Student: The target is a viral WGR domain-containing protein, or possibly one domain of it: MSITFYDCQPFPNTRIFFKARKVRDGYQGRVVTSEASAWGVCNNTYKSTVTRTTREEALTDADNAAREGARTGYVPTF

The starting binder is an antibody Fv: VH: EVQLVESGGGLVQPGGSLRLSCAASGFTDDDYAYHWVRQAPGKGLEWVAGIYAGDGTSYYADSVKGRFTISADTSKNTAYLQMNSLRAEDTAVYYCARGSVEGSTLPYYWGQGTLVTVSS VL: DIQMTQSPSSLSASVGDRVTITCRASQDDYMYLAWYQQKPGKAPKLLISWIDRLASGVPSRFSGSGSGTDFTLTISSLQPEDFATYYCQQSDGYRWTFGQGTKVEIK

In silico complex, binder last:
């Protein structure tokens, strides 16, 4: 079972998850940043602007954005 | 050497009230939350309520909403659970948990629990 | 609320066995996920936080993994002190939900 997140390099209290979500006309990428807090974690969701016909394409979009977010600390528009 | 000690449990009739306390010691954090988690005899863990110590924001499980109130007194390092309109199904050991961010870990420390019995 | 379903509810195993416990979330959101060990009459003890981070002092035979809605606790070689009940727990930022527990018993 593969892991679908990256540890954020600039912010060690942050993990960046990526996934594909089925939507009406196909699939969209999702990136979720989880930041440690007193409650446990605080999540923020980033949605792709592109709708893909396959789940794999949408997952690749999210993976690329998550890798960039892990490198820089900021999830790019994707 | 952190420690959480729950107190205030006991036997109460249905419809009655109890106030639980969770005294914290040895903690050095200033950004933390308390949670109450209960366990009925022979059953699993059930989250009851949580409170952020910074601003008092609190949340409740649907099963206790409107009957229980969580609060915290940061000057005394103590959290409270006011339990009103108690029912037989509220019978459980009540645990207090407290946690914060420490580096990249998210540790929650737990007390040993206090028993609440709701019975006629 | 997110529902957490553990499988199995109980299992019997021998010392040295590899044990796998699964936890399934009702929603596909990536949240804090932890595993706890509980022995009778004791408070739960944290084993793994944030899906796969081993808590301080926990032996390396314990490991966590997961993706999507499916999460796994593995004990690579069961020891006598590992006979206990295990719980998964998630947080969606402020609310907690526990799985119903998995009792690991000696065979």
């Amino acid at each position: 079972m593969s892991i679908t997140f990256y540890d954020c390099q600039p912010f060690p209290n942050t993990r960046i998850f990526f996934k594909a979500r089925k939507v009406r006309d196909g699939y969209q990428g999702r990136v979720v940043t989880s930041e440690a807090s007193a409650w446990g974690v605080c999540n923020n969701t980033y949605k792709s602007t592109v709708t893909r016909t396959t789940r794999e394409e949408a997952l690749t979009d999210a993976d690329n954005a998550a890798r960039e977010g892990a490198r820089t600390g900021y999830v790019p528009t994707f | 050497e952190v420690q959480l000690v729950e107190s205030g449990g006991g036997l109460v009739q249905p419809g009655g009230s109890l106030r639980l306390s969770c005294a914290a010691s040895g903690f050095t954090d200033d950004d933390y939350a308390y949670h109450w988690v209960r366990q009925a005899p022979g059953k699993g863990l059930e989250w009851v309520a949580g409170i952020y110590a910074g601003d008092g924001t609190s949340y409740y499980a649907d099963s206790v909403k409107g009957r229980f109130t969580i609060s915290a007194d940061t000057s005394k390092n103590t959290a409270y659970l006011q339990m009103n309109s108690l029912r037989a199904e509220d019978t459980a050991v009540y645990y207090c948990a407290r946690g914060s961010v420490e580096g990249s870990t998210l540790p929650y420390y737990w007390g040993q629990g206090t028993l609440v019995t709701v019975s006629s | 609320d997110i529902q957490m379903t553990q499988s199995p509810s109980s299992l019997s195993a021998s010392v040295g066995d590899r044990v796998t416990i699964t936890c399934r979330a009702s929603q596909d959101d990536y949240m804090y996920l932890a595993w706890y060990q509980q022995k009778p009459g004791k408070a739960p003890k944290l084993l793994i936080s944030w899906i796969d981070r081993l808590a301080s002092g926990v032996p390396s035979r314990f490991s966590g993994s997961g993706s999507g809605t499916d999460f796994t606790l593995t004990i690579s070689s069961l020891q006598p002190e590992d006979f206990a009940t295990y719980y998964c727990q998630q947080s969606d930022g402020y609310r907690w939900t526990f799985g119903q527990g998995t009792k690991v018993e000696i065979k």

Where do they meet?

Tutor: All structures and binding effects here are computed, and would need testing by experiment. HC and LC mark the antibody's heavy and light chains, each numbered sequentially. The HC loops gather around target residues Ala36 to Gly40, including Trp39. The LC loops lie over target strands bearing Phe17 and the basic Arg15, Lys19 and Arg21.

Student: What does LC D28Q do in the first round?

Tutor: It is disfavored by the calculation. In CDR-L1, LC Asp28 makes a backbone hydrogen bond to target Lys19. The variant has no reliable pose, so I can only infer that negative charge suits this basic patch. The starting design remains the current lead.

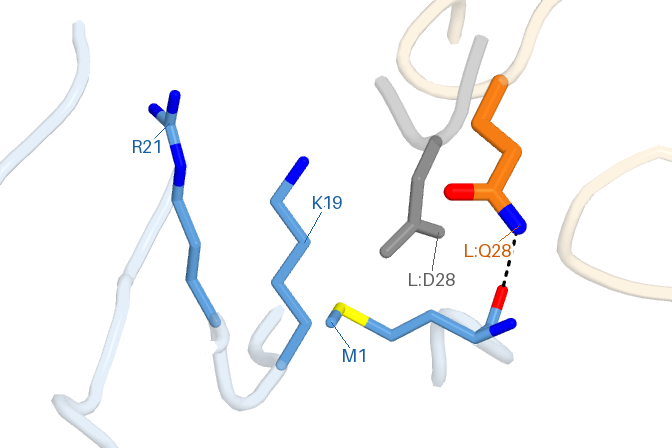
LC D28Q near target Met1, Lys19 and Arg21, with the old side chain gray, the new one orange and target residues blue. Each close-up shows one of several predicted models, with close polar atoms joined by dashes; the text counts only contacts that most of the models share.

Student: And LC D52W?

Tutor: That is predicted to destabilize the complex greatly. LC Asp52 in CDR-L2 forms a salt bridge with target Arg15, which a bulky, neutral tryptophan cannot reproduce. That may explain the loss, though the variant's placement is uncertain.

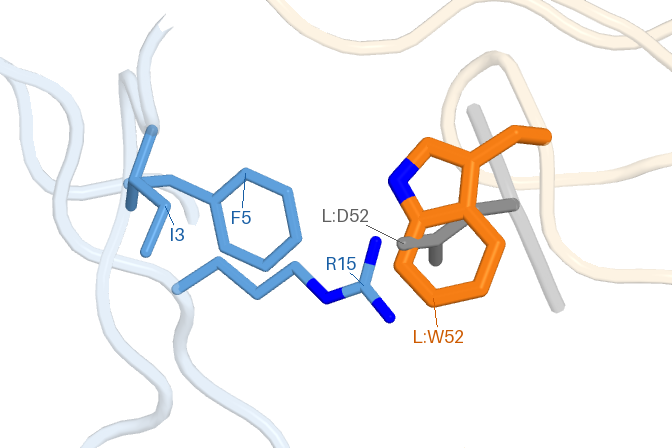
LC D52W with target Ile3, Phe5 and Arg15.

Student: How does LC M31E fare?

Tutor: It underperforms badly in silico. LC Met31 rests against target Asn43, and no trustworthy structure emerges with glutamate. Perhaps this part of CDR-L1 is too sheltered from water to accept a charge.

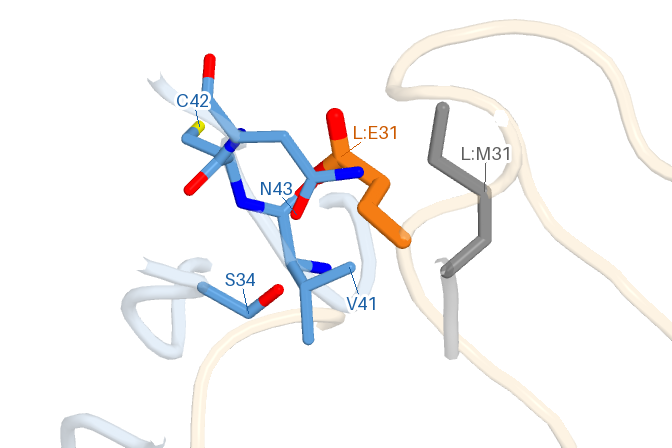
LC M31E laid onto the earlier design's pose, with target Ser34, Val41, Cys42 and Asn43.

Student: What about LC W50Y?

Tutor: It is expected to reduce affinity. LC Trp50 spreads across target Asn13, Thr14, Arg15, Ser34, Ala36 and Val41. Tyrosine keeps the backbone hydrogen bond to Arg15 and adds hydrogen bonds to Ser34, but its packing shrinks to Arg15 and Val41. HC Gly103 also loses its bond to target Asn13. The new bonds apparently cannot replace the larger ring's coverage.

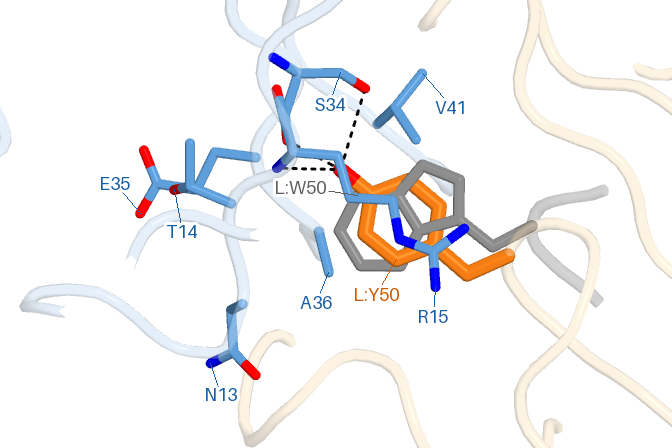
LC W50Y with target Asn13, Arg15, Ser34, Ala36 and Val41.

Student: What happens with HC P107K?

Tutor: The calculation favors it, and it becomes the current lead. Neither proline nor lysine at this CDR-H3 position holds a lasting contact with the target, so the contacts leave the gain unexplained.

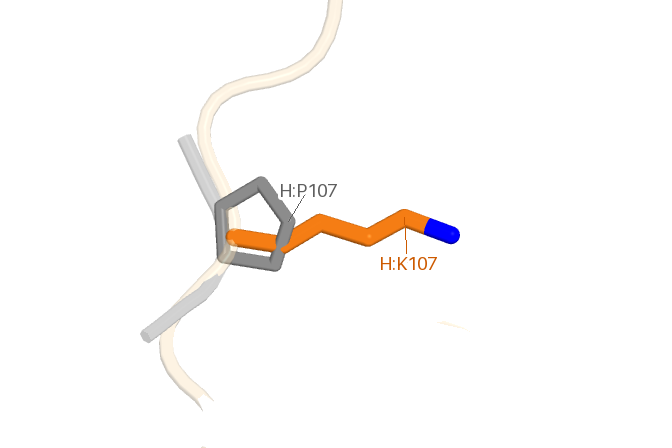
HC P107K, with no target residue close enough to draw.

Student: And HC G99M on that background?

Tutor: The score is essentially level, so glycine stays. Methionine presses against target Ala38, which HC Gly99 only grazes. However, HC Ala33 leaves target Trp39, and HC Leu106 trades target Gly40 for Ala36. Packing seems merely redistributed.

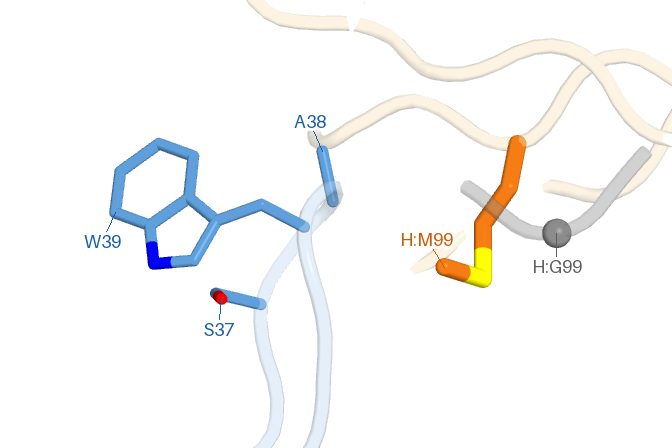
HC G99M with target Ser37, Ala38 and Trp39.

Student: How about HC Y52R?

Tutor: It is predicted to stabilize the complex, and joins HC P107K in the current lead. Both side chains lie against target Trp39 from CDR-H2, and arginine can form a cation–π interaction with such a ring. The added contacts, though, are in CDR-H1: HC Asp31 gains packing and a backbone-to-backbone hydrogen bond with Trp39, while HC Tyr32 meets target Ala38. The benefit may therefore be partly indirect.

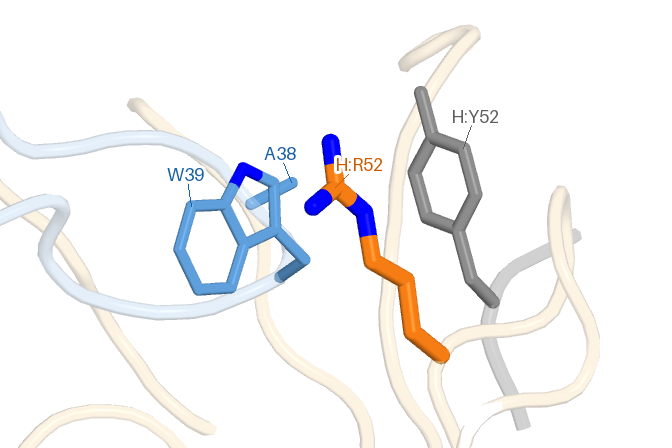
HC Y52R with target Ala38 and Trp39.

Student: The next round combines HC D29F/LC I51A. What follows?

Tutor: The pair is far inferior by the score. HC Asp29 touches target Ala38, and LC Ile51 sits against target Phe5 and Phe17; neither replacement keeps a steady contact. HC Asp31 also lets go of target Trp39, although LC Ser67 and LC Gly93 gain hydrogen bonds. Alanine is probably too short for the aromatic patch, but neither edit can be blamed alone.

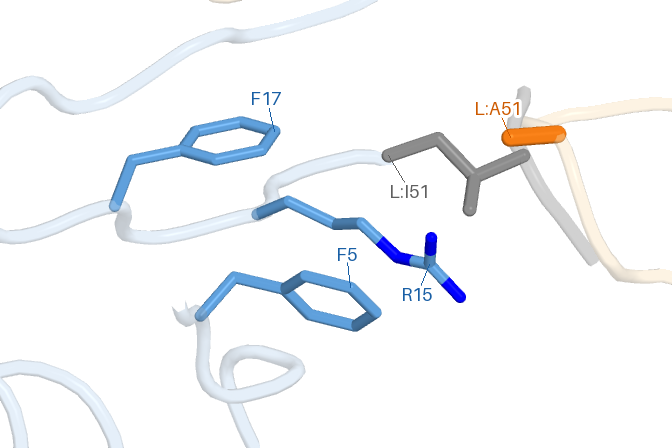
LC I51A with target Phe5, Arg15 and Phe17.

Student: What does LC G93I do?

Tutor: It makes little difference in silico and is not kept. In CDR-L3, isoleucine turns glycine's glancing contacts into packing against target Trp39, Val41 and Cys42. Meanwhile LC Tyr94 loses target Trp39 and HC Ser104 loses target Asn13, possibly cancelling the gain.

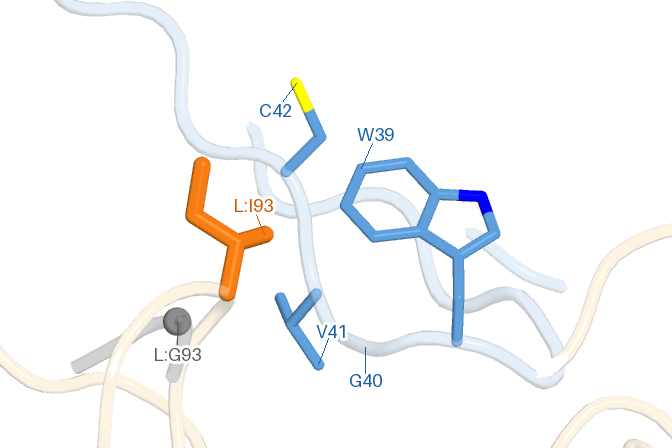
LC G93I with target Trp39, Gly40, Val41 and Cys42.

Student: And HC A33M?

Tutor: This edit underperforms the current lead in silico. Methionine touches target Trp39 as alanine does, but HC Asp29 loses target Ala38, and HC Asp31 loses its backbone bond to Trp39. Extra bulk may push CDR-H1 away.

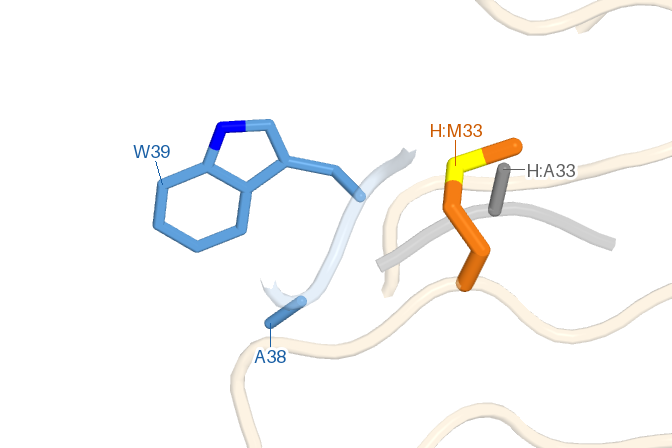
HC A33M with target Ala38 and Trp39.

Student: What comes of HC V101L/S104G?

Tutor: Together they are expected to enhance affinity, and both enter the current lead. HC Leu101 keeps valine's contacts with target Ser37 and Ala38 and extends to Ala36. HC Gly104 only skims target Pro12 and Asn13, where serine packs, and LC Arg53 gains packing against target Arg15. Longer reach and a more flexible CDR-H3 could both help, but their effects are not separated.

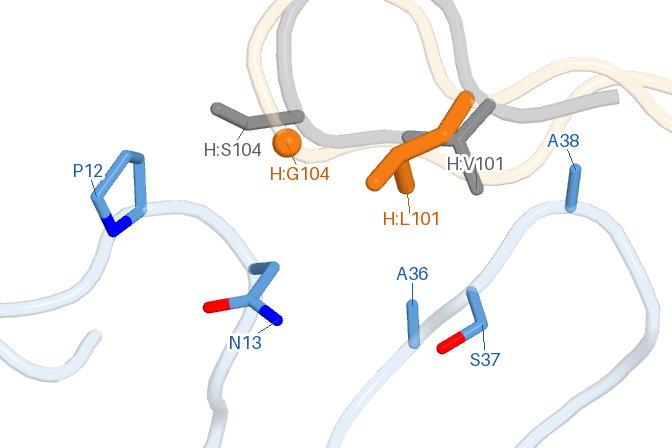
HC V101L/S104G with target Pro12, Asn13, Ala36, Ser37 and Ala38.

Student: How does LC D92Q compare?

Tutor: It is inferior by the score. Aspartate just brushes target Val41, and glutamine just brushes target Asn43, so the cost may arise in neighboring CDR-L1. There LC Tyr30 gains contacts with target Phe17, Lys19 and Val32, but LC Met31 loses Phe17 and Val32, and LC Asp29 loses its salt bridge to Lys19.

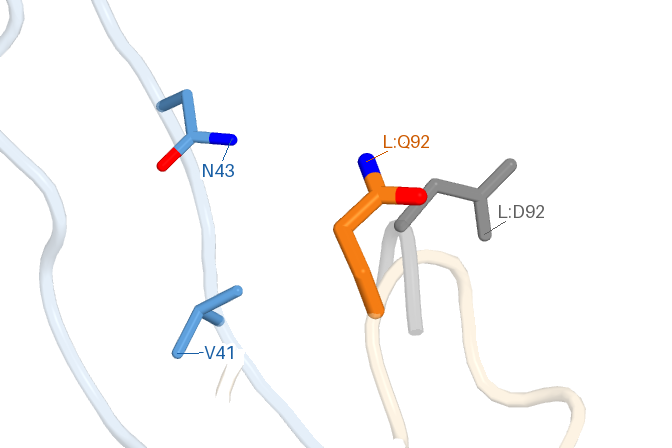
LC D92Q with target Val41 and Asn43.

Student: What about HC L106S/LC W50D?

Tutor: The calculation strongly disfavors this pair. HC Ser106 swaps leucine's packing against target Ala38 and Gly40 for hydrogen bonds to the backbone of Ser37 and Gly40. LC Asp50 retains only target Arg15 from tryptophan's broad footprint. Lost nonpolar coverage is a plausible cause, consistent with LC W50Y, though each edit's share is unknown.

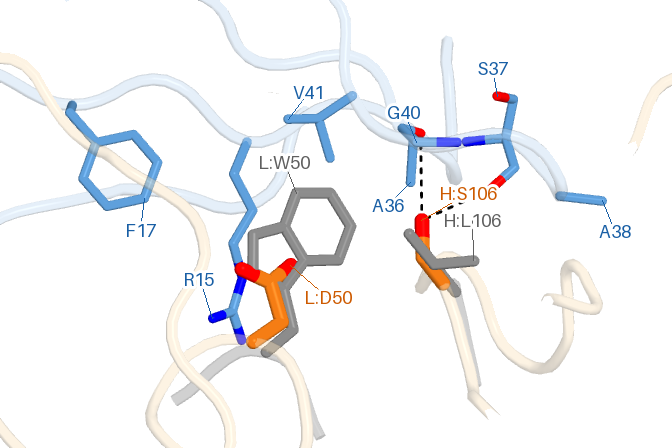
HC L106S/LC W50D with target Arg15, Ala36, Ser37, Ala38 and Gly40.

Student: And LC D29Q?

Tutor: It is expected to reduce affinity sharply. LC Asp29 forms salt bridges with target Lys19 and Arg21, whereas glutamine makes a backbone hydrogen bond to target Asn43. LC Tyr30 again gains contacts, but CDR-H1 loses some with target Ala38 and Trp39. The charge seems to help position the whole antibody.

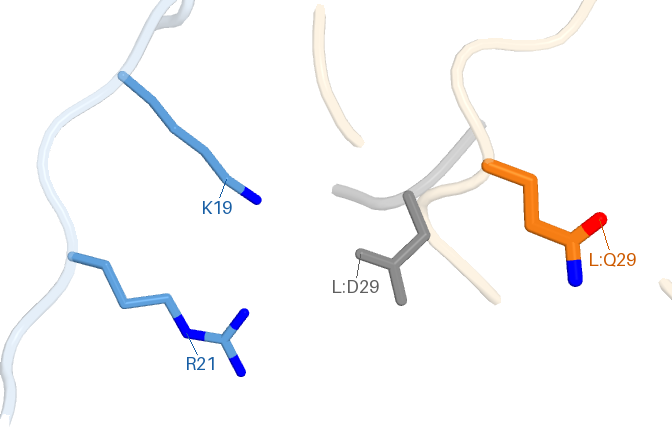
LC D29Q with target Lys19 and Arg21.

Student: What does HC Y32F change?

Tutor: Predicted affinity is about the same, so tyrosine stays. Either ring lies against target Ala38, suggesting the hydroxyl matters little. LC Arg53 stops packing against target Arg15 at no evident cost.

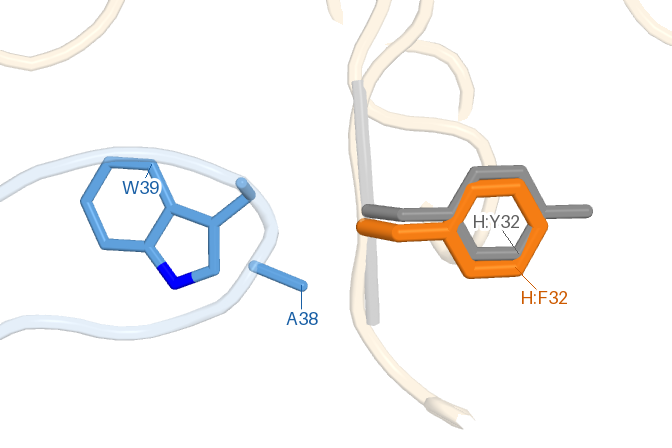
HC Y32F with target Ala38 and Trp39.

Student: How does HC Y108D fare?

Tutor: It is predicted to destabilize the complex severely. HC Tyr108 only grazes target Gly40, and aspartate has no steady contact. Although HC Leu101 and LC Trp50 gain contacts, HC Asp29 and HC Tyr32 lose target Ala38, and HC Asp31 loses its backbone bond to target Trp39. The ring may support the surrounding loops.

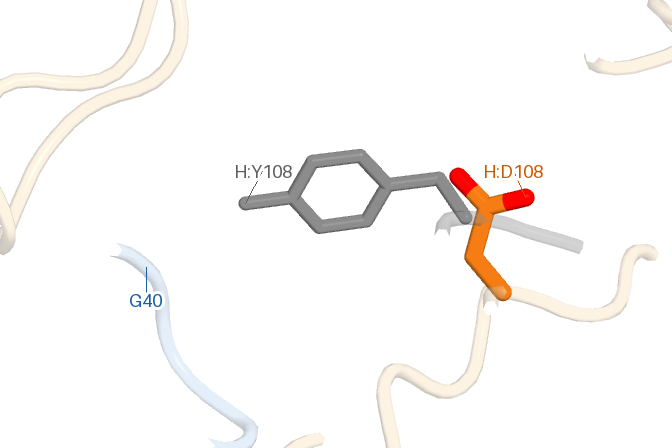
HC Y108D with target Gly40.

Student: Which design is best overall?

Tutor: The one carrying HC Y52R/V101L/S104G/P107K, which far outperforms the start in silico and has a confidently predicted interface.

Its sequence is: VH: EVQLVESGGGLVQPGGSLRLSCAASGFTDDDYAYHWVRQAPGKGLEWVAGIRAGDGTSYYADSVKGRFTISADTSKNTAYLQMNSLRAEDTAVYYCARGSLEGGTLKYYWGQGTLVTVSS VL: DIQMTQSPSSLSASVGDRVTITCRASQDDYMYLAWYQQKPGKAPKLLISWIDRLASGVPSRFSGSGSGTDFTLTISSLQPEDFATYYCQQSDGYRWTFGQGTKVEIK

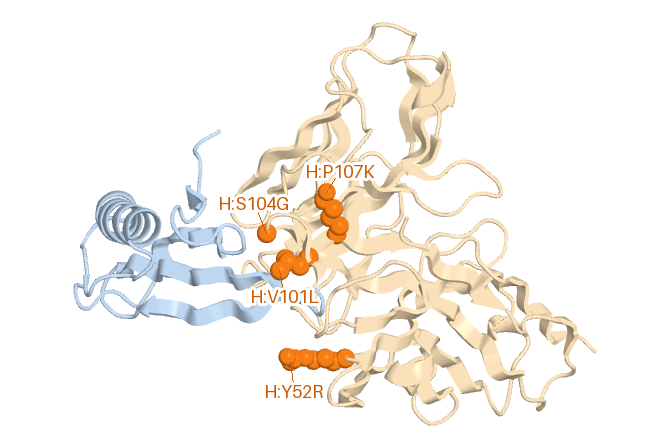
The final complex, with the target pale blue, the binder pale orange and side chains that differ from the start as orange spheres.

Student: So what does this target want from a binder?

Tutor: On the target's strands, the predictions favor acids facing basic residues: LC Asp28 and LC Asp29 at Lys19 and Arg21, and LC Asp52 at Arg15. They also favor broad nonpolar coverage, with LC Trp50 spanning target Asn13 to Arg15, Ser34 and Ala36, and LC Met31 and probably LC Ile51 against target Phe17.

Around target Ala38 and Trp39, they favor arginine at HC 52, a small residue at HC 33, and HC Asp31 close enough to bond with the backbone. Either tyrosine or phenylalanine serves at HC 32. In CDR-H3, the preferred set is HC Leu101 with Gly104, plus Lys107, Tyr108 and probably Leu106.

The calculations argue against neutralizing those LC acids, putting an acid at LC 31 or shrinking LC Trp50. Extra bulk at HC 99 or LC 93 brings no predicted gain, and residues with little direct contact, such as HC Tyr108 and LC Asp92, can still be costly to replace.